Designing a minibinder for a mycobacterial acyl carrier protein

Target, acyl carrier protein from Mycobacteriaceae: MTSFPAVSQAVLSILRDDLNVDVTRVTPDARLVDDVGMDSVAFAVGMVAIEERLGVSLSEEELLTCETVGELQAAIAAKSTDE

Starting binder: SAKTRRRLRFFKGLFEEVARRSIPQAERELAELRRAIAKARGEARRFFEDLEIIFEEVIAQAKREQGINN

The two are predicted to dock like this:
Amino acid sequence: MTSFPAVSQAVLSILRDDLNVDVTRVTPDARLVDDVGMDSVAFAVGMVAIEERLGVSLSEEELLTCETVGELQAAIAAKSTDE
Amino acid sequence: SAKTRRRLRFFKGLFEEVARRSIPQAERELAELRRAIAKARGEARRFFEDLEIIFEEVIAQAKREQGINN
Repeated sequence: MTSFPAVSQAVLSILRDDLNVDVTRVTPDARLVDDVGMDSVAFAVGMVAIEERLGVSLSEEELLTCETVGELQAAIAAKSTDE
Repeated sequence: SAKTRRRLRFFKGLFEEVARRSIPQAERELAELRRAIAKARGEARRFFEDLEIIFEEVIAQAKREQGINN
């Protein structure tokens, strides 16, 4: 069994549906740039999708500090759990 | 708004690096942005339209810098 949490369905659906990412190999350790292949447009589209679908507004600094899918998921969860 | 201007400046900076390294890649990303605009509505669409203007200017500037060397 892996010790890492699974990627949430909300994050996977944004990657798949809004960013057209092949999510079959996406893991929490996958790097947004190097592994997923996100470019500057993908970050802009993703930020907007996160706001519209999940009601979460990540700042530029919060987005910049996320290196992996798991870190992005954690940042989203931190903003949505208490609100 | 100040928040919107900050976001536009942030993505402009990211895109400037893309264009500096590869104009063909920057043009592919601009095409990707245009597809996102076609699907977007409301405030999201306006934000992407402002980004499109910025990305066009960034590409044009990068081409001028490389064209001067040709």

All structures and binding effects here come from computation, not from measurement.

1. What happens when the starting binder, our first parent, takes F10D, F11I, E32D and F48I? Prediction: the mutant is far inferior by the score. It has no reliable pose. In the parent, F10 rests on target E60 and L64, F11 on target F43, A44 and M47, E32 on target V41, and F48 on target V45 and V48. Removing three rings probably costs nonpolar surface, and D10 could repel target E60.

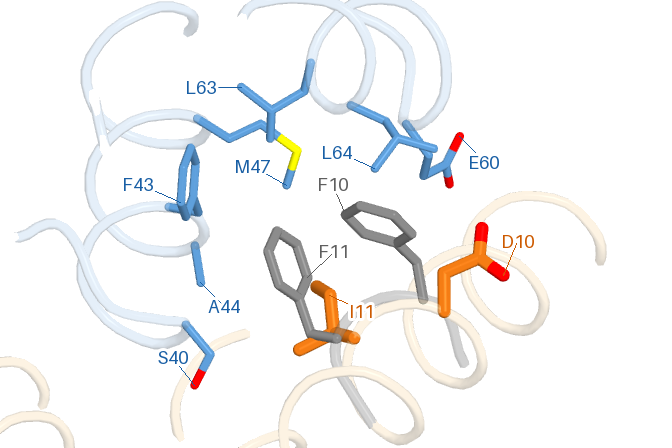
F11I and F10D overlaid on the parent's pose near target F43, M47 and E60, with old side chains gray, new ones orange and target residues blue. The close-ups each come from a single predicted structure, whose polar contacts are dashed; the text goes by what most predictions agree on, which may be fewer bonds.

2. How does the binder fare with F11L and F15N in helix 1 and F47M in helix 3? Prediction: the modelled interaction gets much weaker. Again the pose is uncertain. Binder F11 and F47 normally share target M47, with F47 also reaching target V48, while F15 grazes target S40. Leucine and methionine are hydrophobic, but may not replace those broad, flat rings.

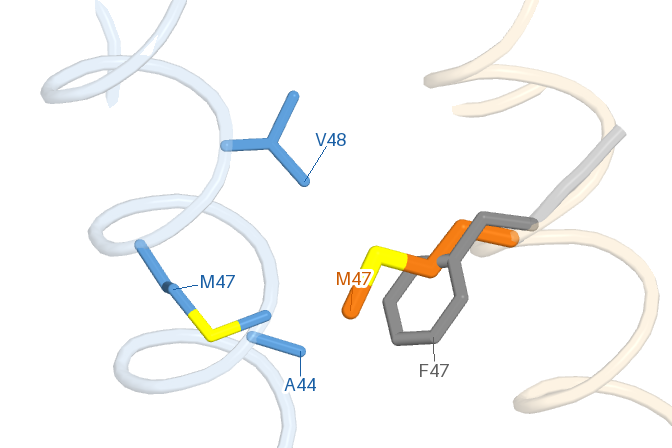
F47M overlaid on the parent's pose, with target A44, M47 and V48.

3. What do K3N, R7H and F10K do to helix 1? Prediction: they are computed to be unfavorable. The binder docks differently. K3 and R7 had hydrogen-bonded to target S57, and R7 had a salt bridge to target E51. Now N3 only brushes the target, H7 bonds to the backbone of target L64, and K10 leaves target E60 and L64. The shorter residues at 3 and 7 probably cannot hold the original polar anchor.

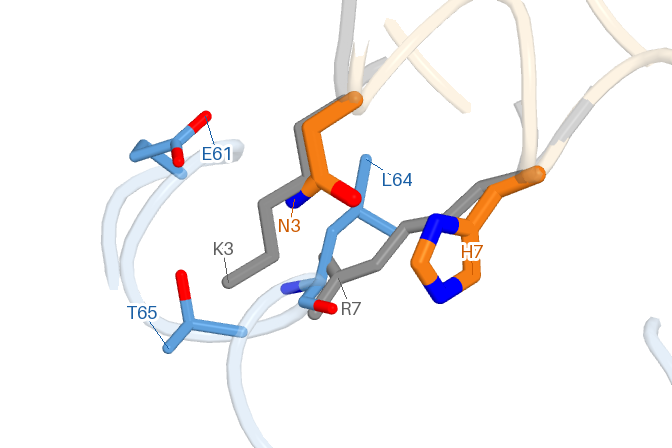
R7H and K3N by target E61, L64 and T65, with the old binder superimposed on the new pose.

4. Do R7Y, F10L and F15M help or hurt? Prediction: this mutant is inferior by the score. Y7 lies against target M47 and S57 but lacks arginine's salt bridge and hydrogen bonds, and binder K3 also lets go of target S57. L10 keeps the old contacts and adds target L63, while M15 still just skims target S40. The lost polar network is the likeliest cause.

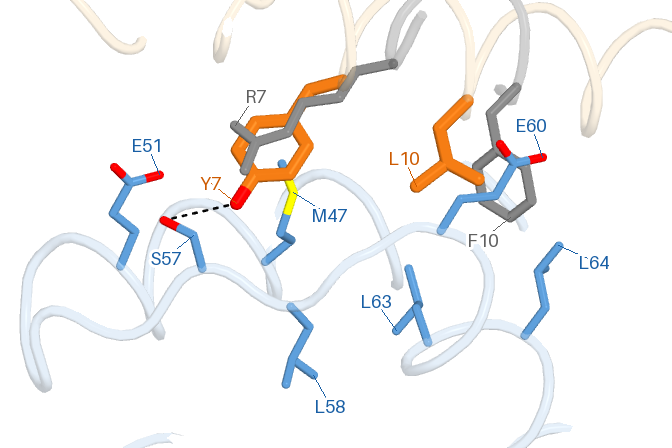
R7Y and F10L with target M47, E51, S57, E60 and L64.

5. What follows from E43D, F48Y and E49L in helix 3, plus N69P in the tail? Prediction: the modelled interaction gets stronger. Y48 covers target V45 and V48 just as phenylalanine did, and the other three positions make no lasting target contact before or after. The contacts do not explain the gain, and no single mutation can claim it. All four pass into the new parent.

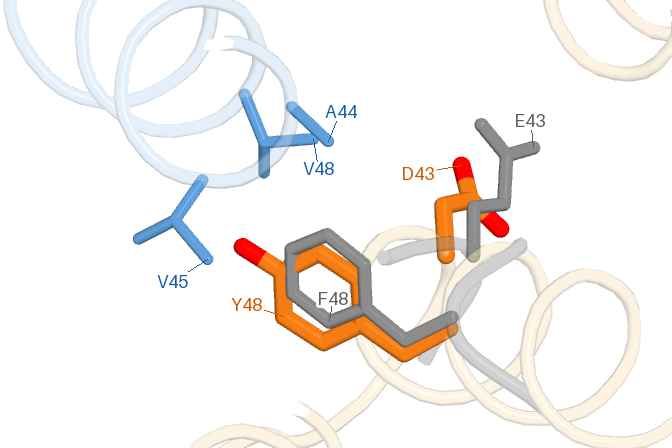
F48Y and E43D with target A44, V45 and V48.

6. How does this parent respond to R7L, F11L, V18T and E29Q? Prediction: the set is computed to be strongly unfavorable. L7 keeps only its contact with target M47, which L11 no longer reaches. Q29 loses the hydrogen bond to target S40, and T18 loses a faint contact there. Binder K3 also drops its salt bridge to target E51. New contacts, including binder L14 on target F43, apparently cannot compensate.

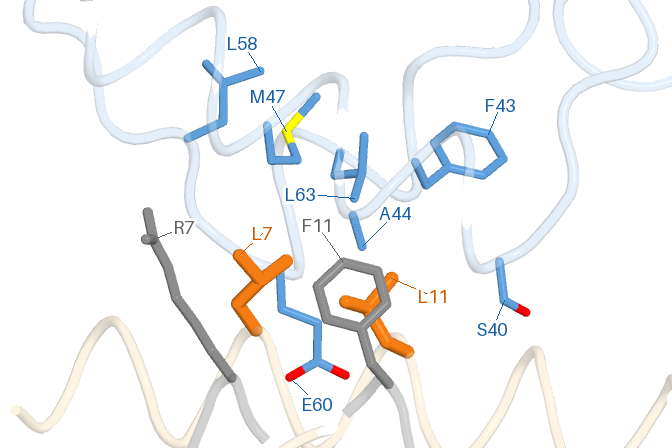
F11L and R7L with target F43, A44, M47 and E60.

7. What about Q25R and L33E in helix 2, together with Y48W? Prediction: by the score, the mutant is much inferior. R25, like the glutamine, hardly meets target D39. W48 adds target A44 to the tyrosine's contacts, and binder R6 gains a salt bridge to target E60. However, E33 puts a charge against target V41 where leucine had been, and binder E32 loses that valine. Partly burying a carboxylate is a plausible cost.

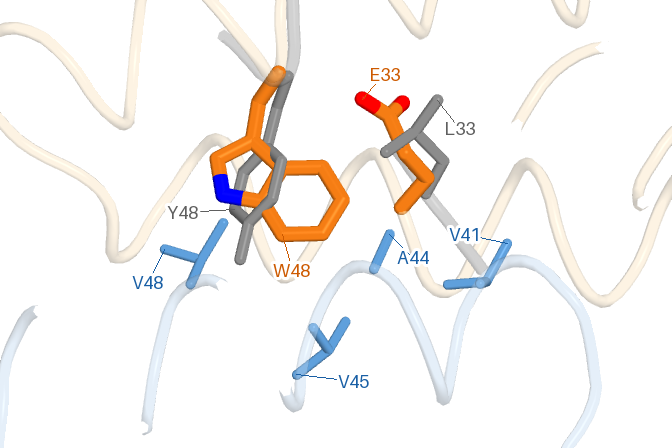
Y48W and L33E with target V41, A44, V45 and V48.

8. Where do F11V, L33Y and F55I, one in each helix, lead? Prediction: the modelled interaction becomes far weaker. No dependable pose emerges. Valine is probably too small to span target F43, A44 and M47 as F11 does, and Y33 may crowd target V41. Binder F55 had only a marginal contact with V41 to lose.

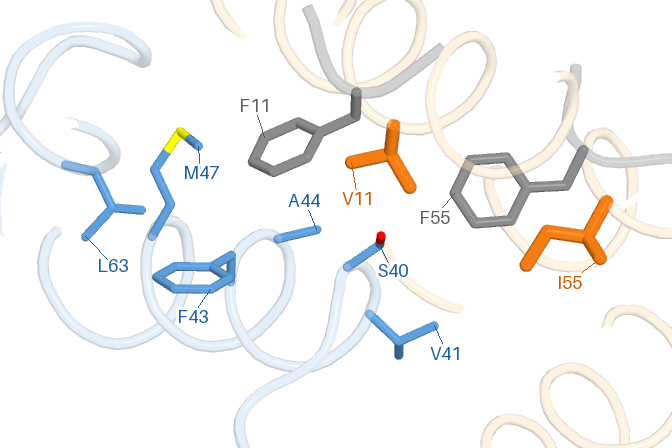
F11V and F55I with target V41, F43, A44 and M47.

9. What is the effect of F10V, F55L and, in the tail, I68L? Prediction: the mutant is superior by the score. V10 stays on target E60 and gives up target L64, which binder L14 takes over. Binder R7 adds a salt bridge to target E60, although E29 loses a hydrogen bond to target S40. Neither L55 nor L68 steadily touches the target. The smaller valine may let helix 1 settle better, but it is not tested alone. This mutant becomes the parent.

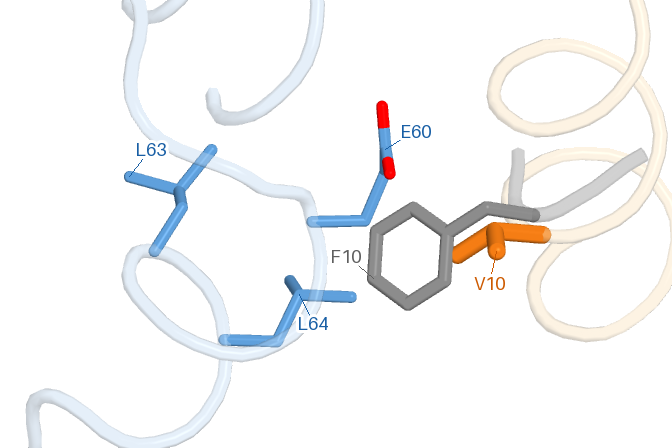
F10V with target E60, L63 and L64.

10. How do F11Y, E29N and E32N play out? Prediction: they are computed to be highly unfavorable. Y11 hydrogen-bonds to target E60 but leaves target F43 and M47, and binder K3 loses target E51 and S57. N32 trades target V41 for a hydrogen bond to target D39. Both asparagines remove charge repulsion with that aspartate, yet N29 lacks the glutamate's bonds to the backbone of target S40 and V41, which may matter more.

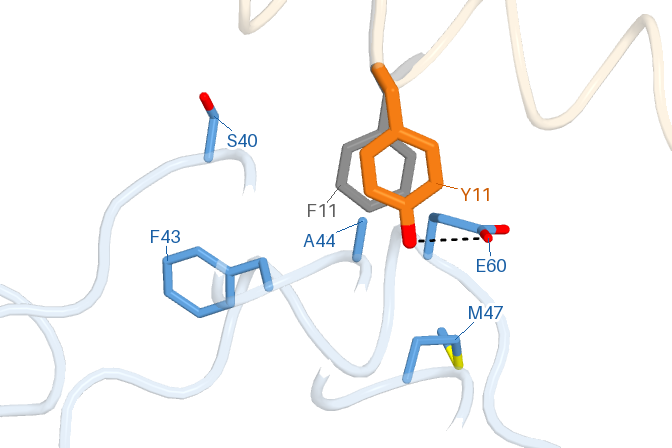
F11Y with target F43, A44, M47 and E60.

11. What comes of combining F11M, E29R and Y48W? Prediction: the modelled interaction weakens greatly. R29 forms a salt bridge with target D39, but the backbone hydrogen bonds vanish and the binder adopts another pose. M11 moves toward target D39 and S40, while W48 leaves target V45 and V48 for the patch that binder F11 had covered. One attractive charge pair does not seem to repay this rearrangement.

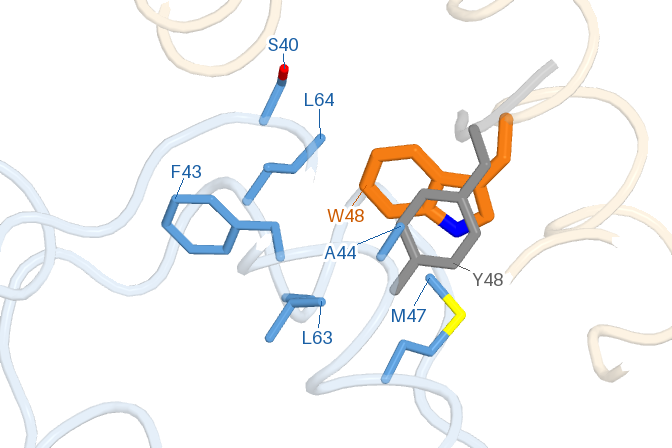
Y48W near target F43, A44 and M47, with the old binder superimposed on the new pose.

12. How does the parent take R7K, L33Y and F47R? Prediction: the result is far inferior by the score. The binder cannot be placed with confidence. Lysine keeps the charge, but may not engage target E51, S57 and E60 at once, as arginine's branched tip does. R47 brings a charge to where the ring met nonpolar target M47 and V48, and Y33 again adds bulk by target V41.

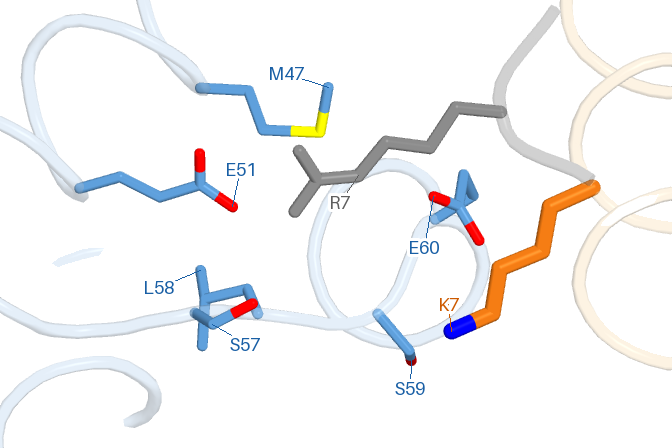
R7K overlaid on the parent's pose, with target E51, S57 and E60.

13. What do R7L, F11I and E32A bring? Prediction: a strongly unfavorable change is computed. The pose slips, leaving L7 and I11 touching only target A44, and A32 without a steady partner. Binder V10 and L14 pick up target M47 and F43, but nothing replaces the salt bridges of R7, which suggests that nonpolar contact alone is not enough here.

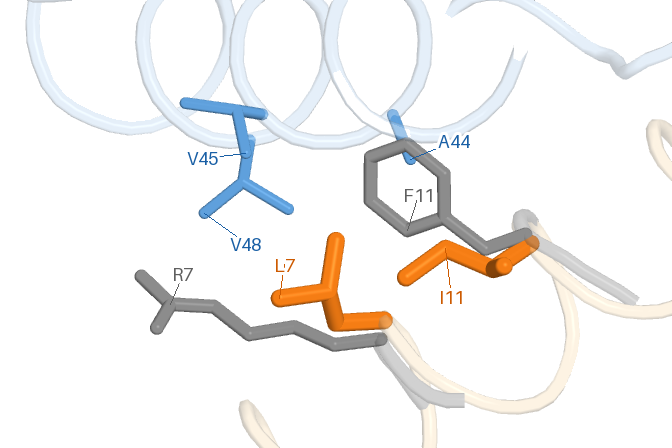
R7L and F11I by target A44, V45 and V48, with the old binder superimposed on the new pose.

14. Is the binder better or worse with L14Y, E29I and A36F? Prediction: the modelled interaction is much weaker. There is no trustworthy pose to inspect. Isoleucine's side chain cannot accept hydrogen bonds from the backbone of target S40 and V41 as E29 does. The new rings may also crowd target L64, which binder L14 contacts, and target V45, which binder A36 grazes.

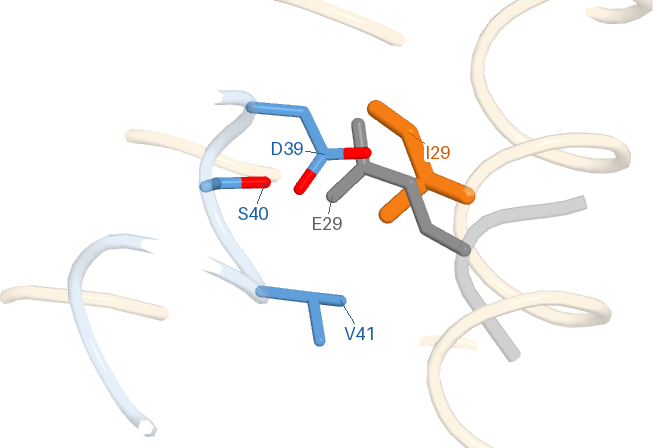
E29I with target D39, S40 and V41.

15. And with V18A, E29V, A36F and F47V? Prediction: this mutant proves far inferior by the score. Its placement is also unresolved. Binder V18 had little contact to lose, but V29 removes the hydrogen-bond acceptor and V47 offers less surface to target M47 and V48. Because A36F again accompanies a nonpolar residue at 29, their effects cannot be separated.

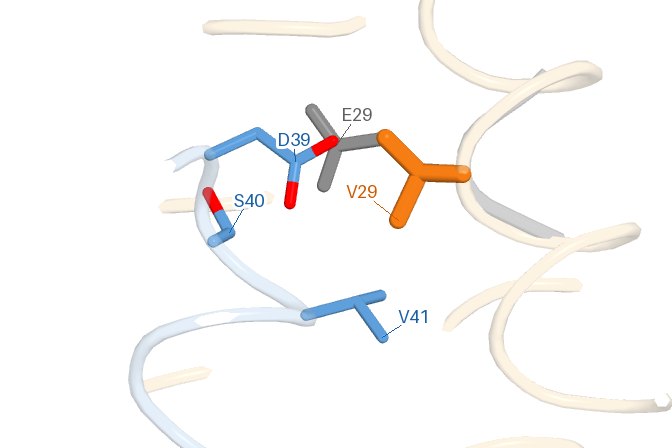
E29V overlaid on the parent's pose, with target D39, S40 and V41.

16. What changes with E29Q and E32G in helix 2, and A44V and L51F in helix 3? Prediction: the combination is computed to be very unfavorable. V44 now presses on target V48 and E52, and F51 on target V41 and A44. Q29 bonds to target S40 but loses the backbone bonds, and G32 loses target V41. Binder K3, F15 and F47 each shed a contact, so the added bulk may wedge the surfaces apart. Glycine may also loosen helix 2.

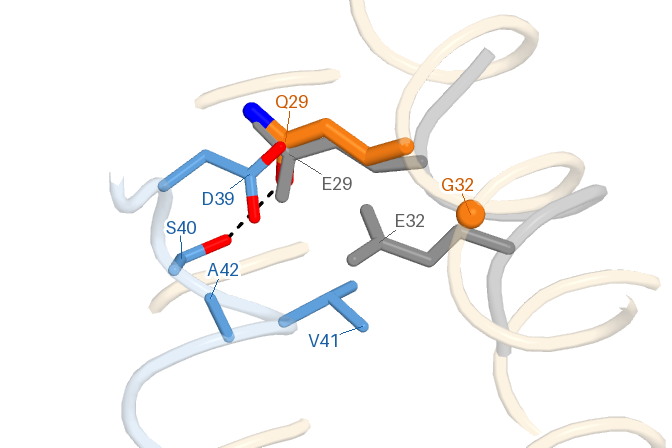
E29Q and E32G with target D39, S40, V41 and A42.

17. How do F15I, E29A, E32R and L33P affect the binder? Prediction: the modelled interaction gets considerably weaker. I15, A29 and P33 all touch target V41, but I15 loses target S40 and A29 forfeits the backbone hydrogen bonds. R32 reaches to target L19 and A42, bonding to the backbone of L19. Binder F47 loses target M47, and proline probably distorts helix 2. The parent stays.

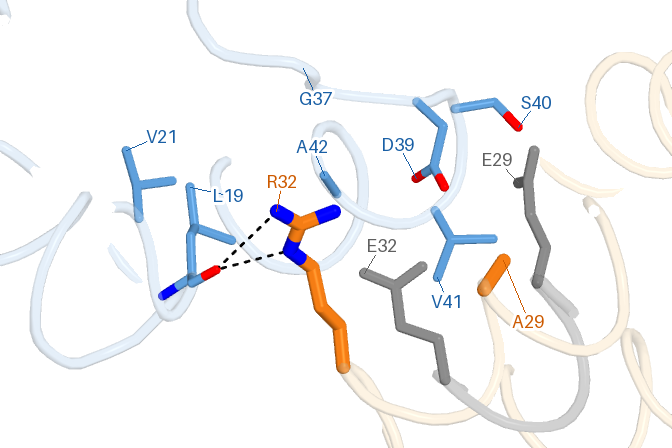
E32R and E29A with target L19, D39, V41 and A42.

The best design is mutant 9, which carries F10V, E43D, F48Y, E49L, F55L, I68L and N69P. It has a confidently modelled interface and is far superior to the start by the score.

Final binder: SAKTRRRLRVFKGLFEEVARRSIPQAERELAELRRAIAKARGDARRFYLDLEIILEEVIAQAKREQGLPN

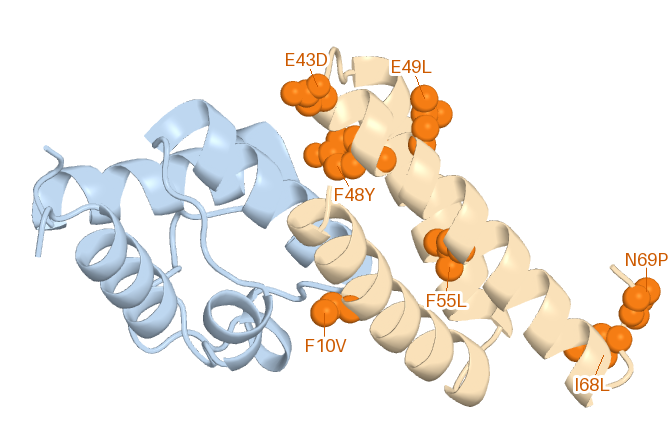
The final complex, with the target pale blue, the binder pale orange and side chains that differ from the start as orange spheres.

What does this target want? Since mutations always come in groups, each preference is an inference. The predictions favor a nonpolar center: binder F11 on target F43, A44 and M47, F47 on target M47 and V48, and phenylalanine or tyrosine at 48 on target V45 and V48. Binder F15 and L33 cover target V41, while a small valine at 10 accompanies L14 on target L64.

They also favor two polar anchors. Binder R7 pairs with target E51 and E60 and bonds to target S57, supported by K3. Binder E29 accepts hydrogen bonds from the backbone of target S40 and V41. Both it and binder E32 appear worth keeping despite the like charge of target D39.

The predictions argue against replacing binder R7, F11 or E29, even with similar residues, against charge at 10, 33 or 47, and against proline or glycine in helix 2. Larger rings at 33, 36 and 48 also appear only in mutants computed to be unfavorable. Both predicted gains leave the anchor residues in place and combine a modest interface change with mutations outside it.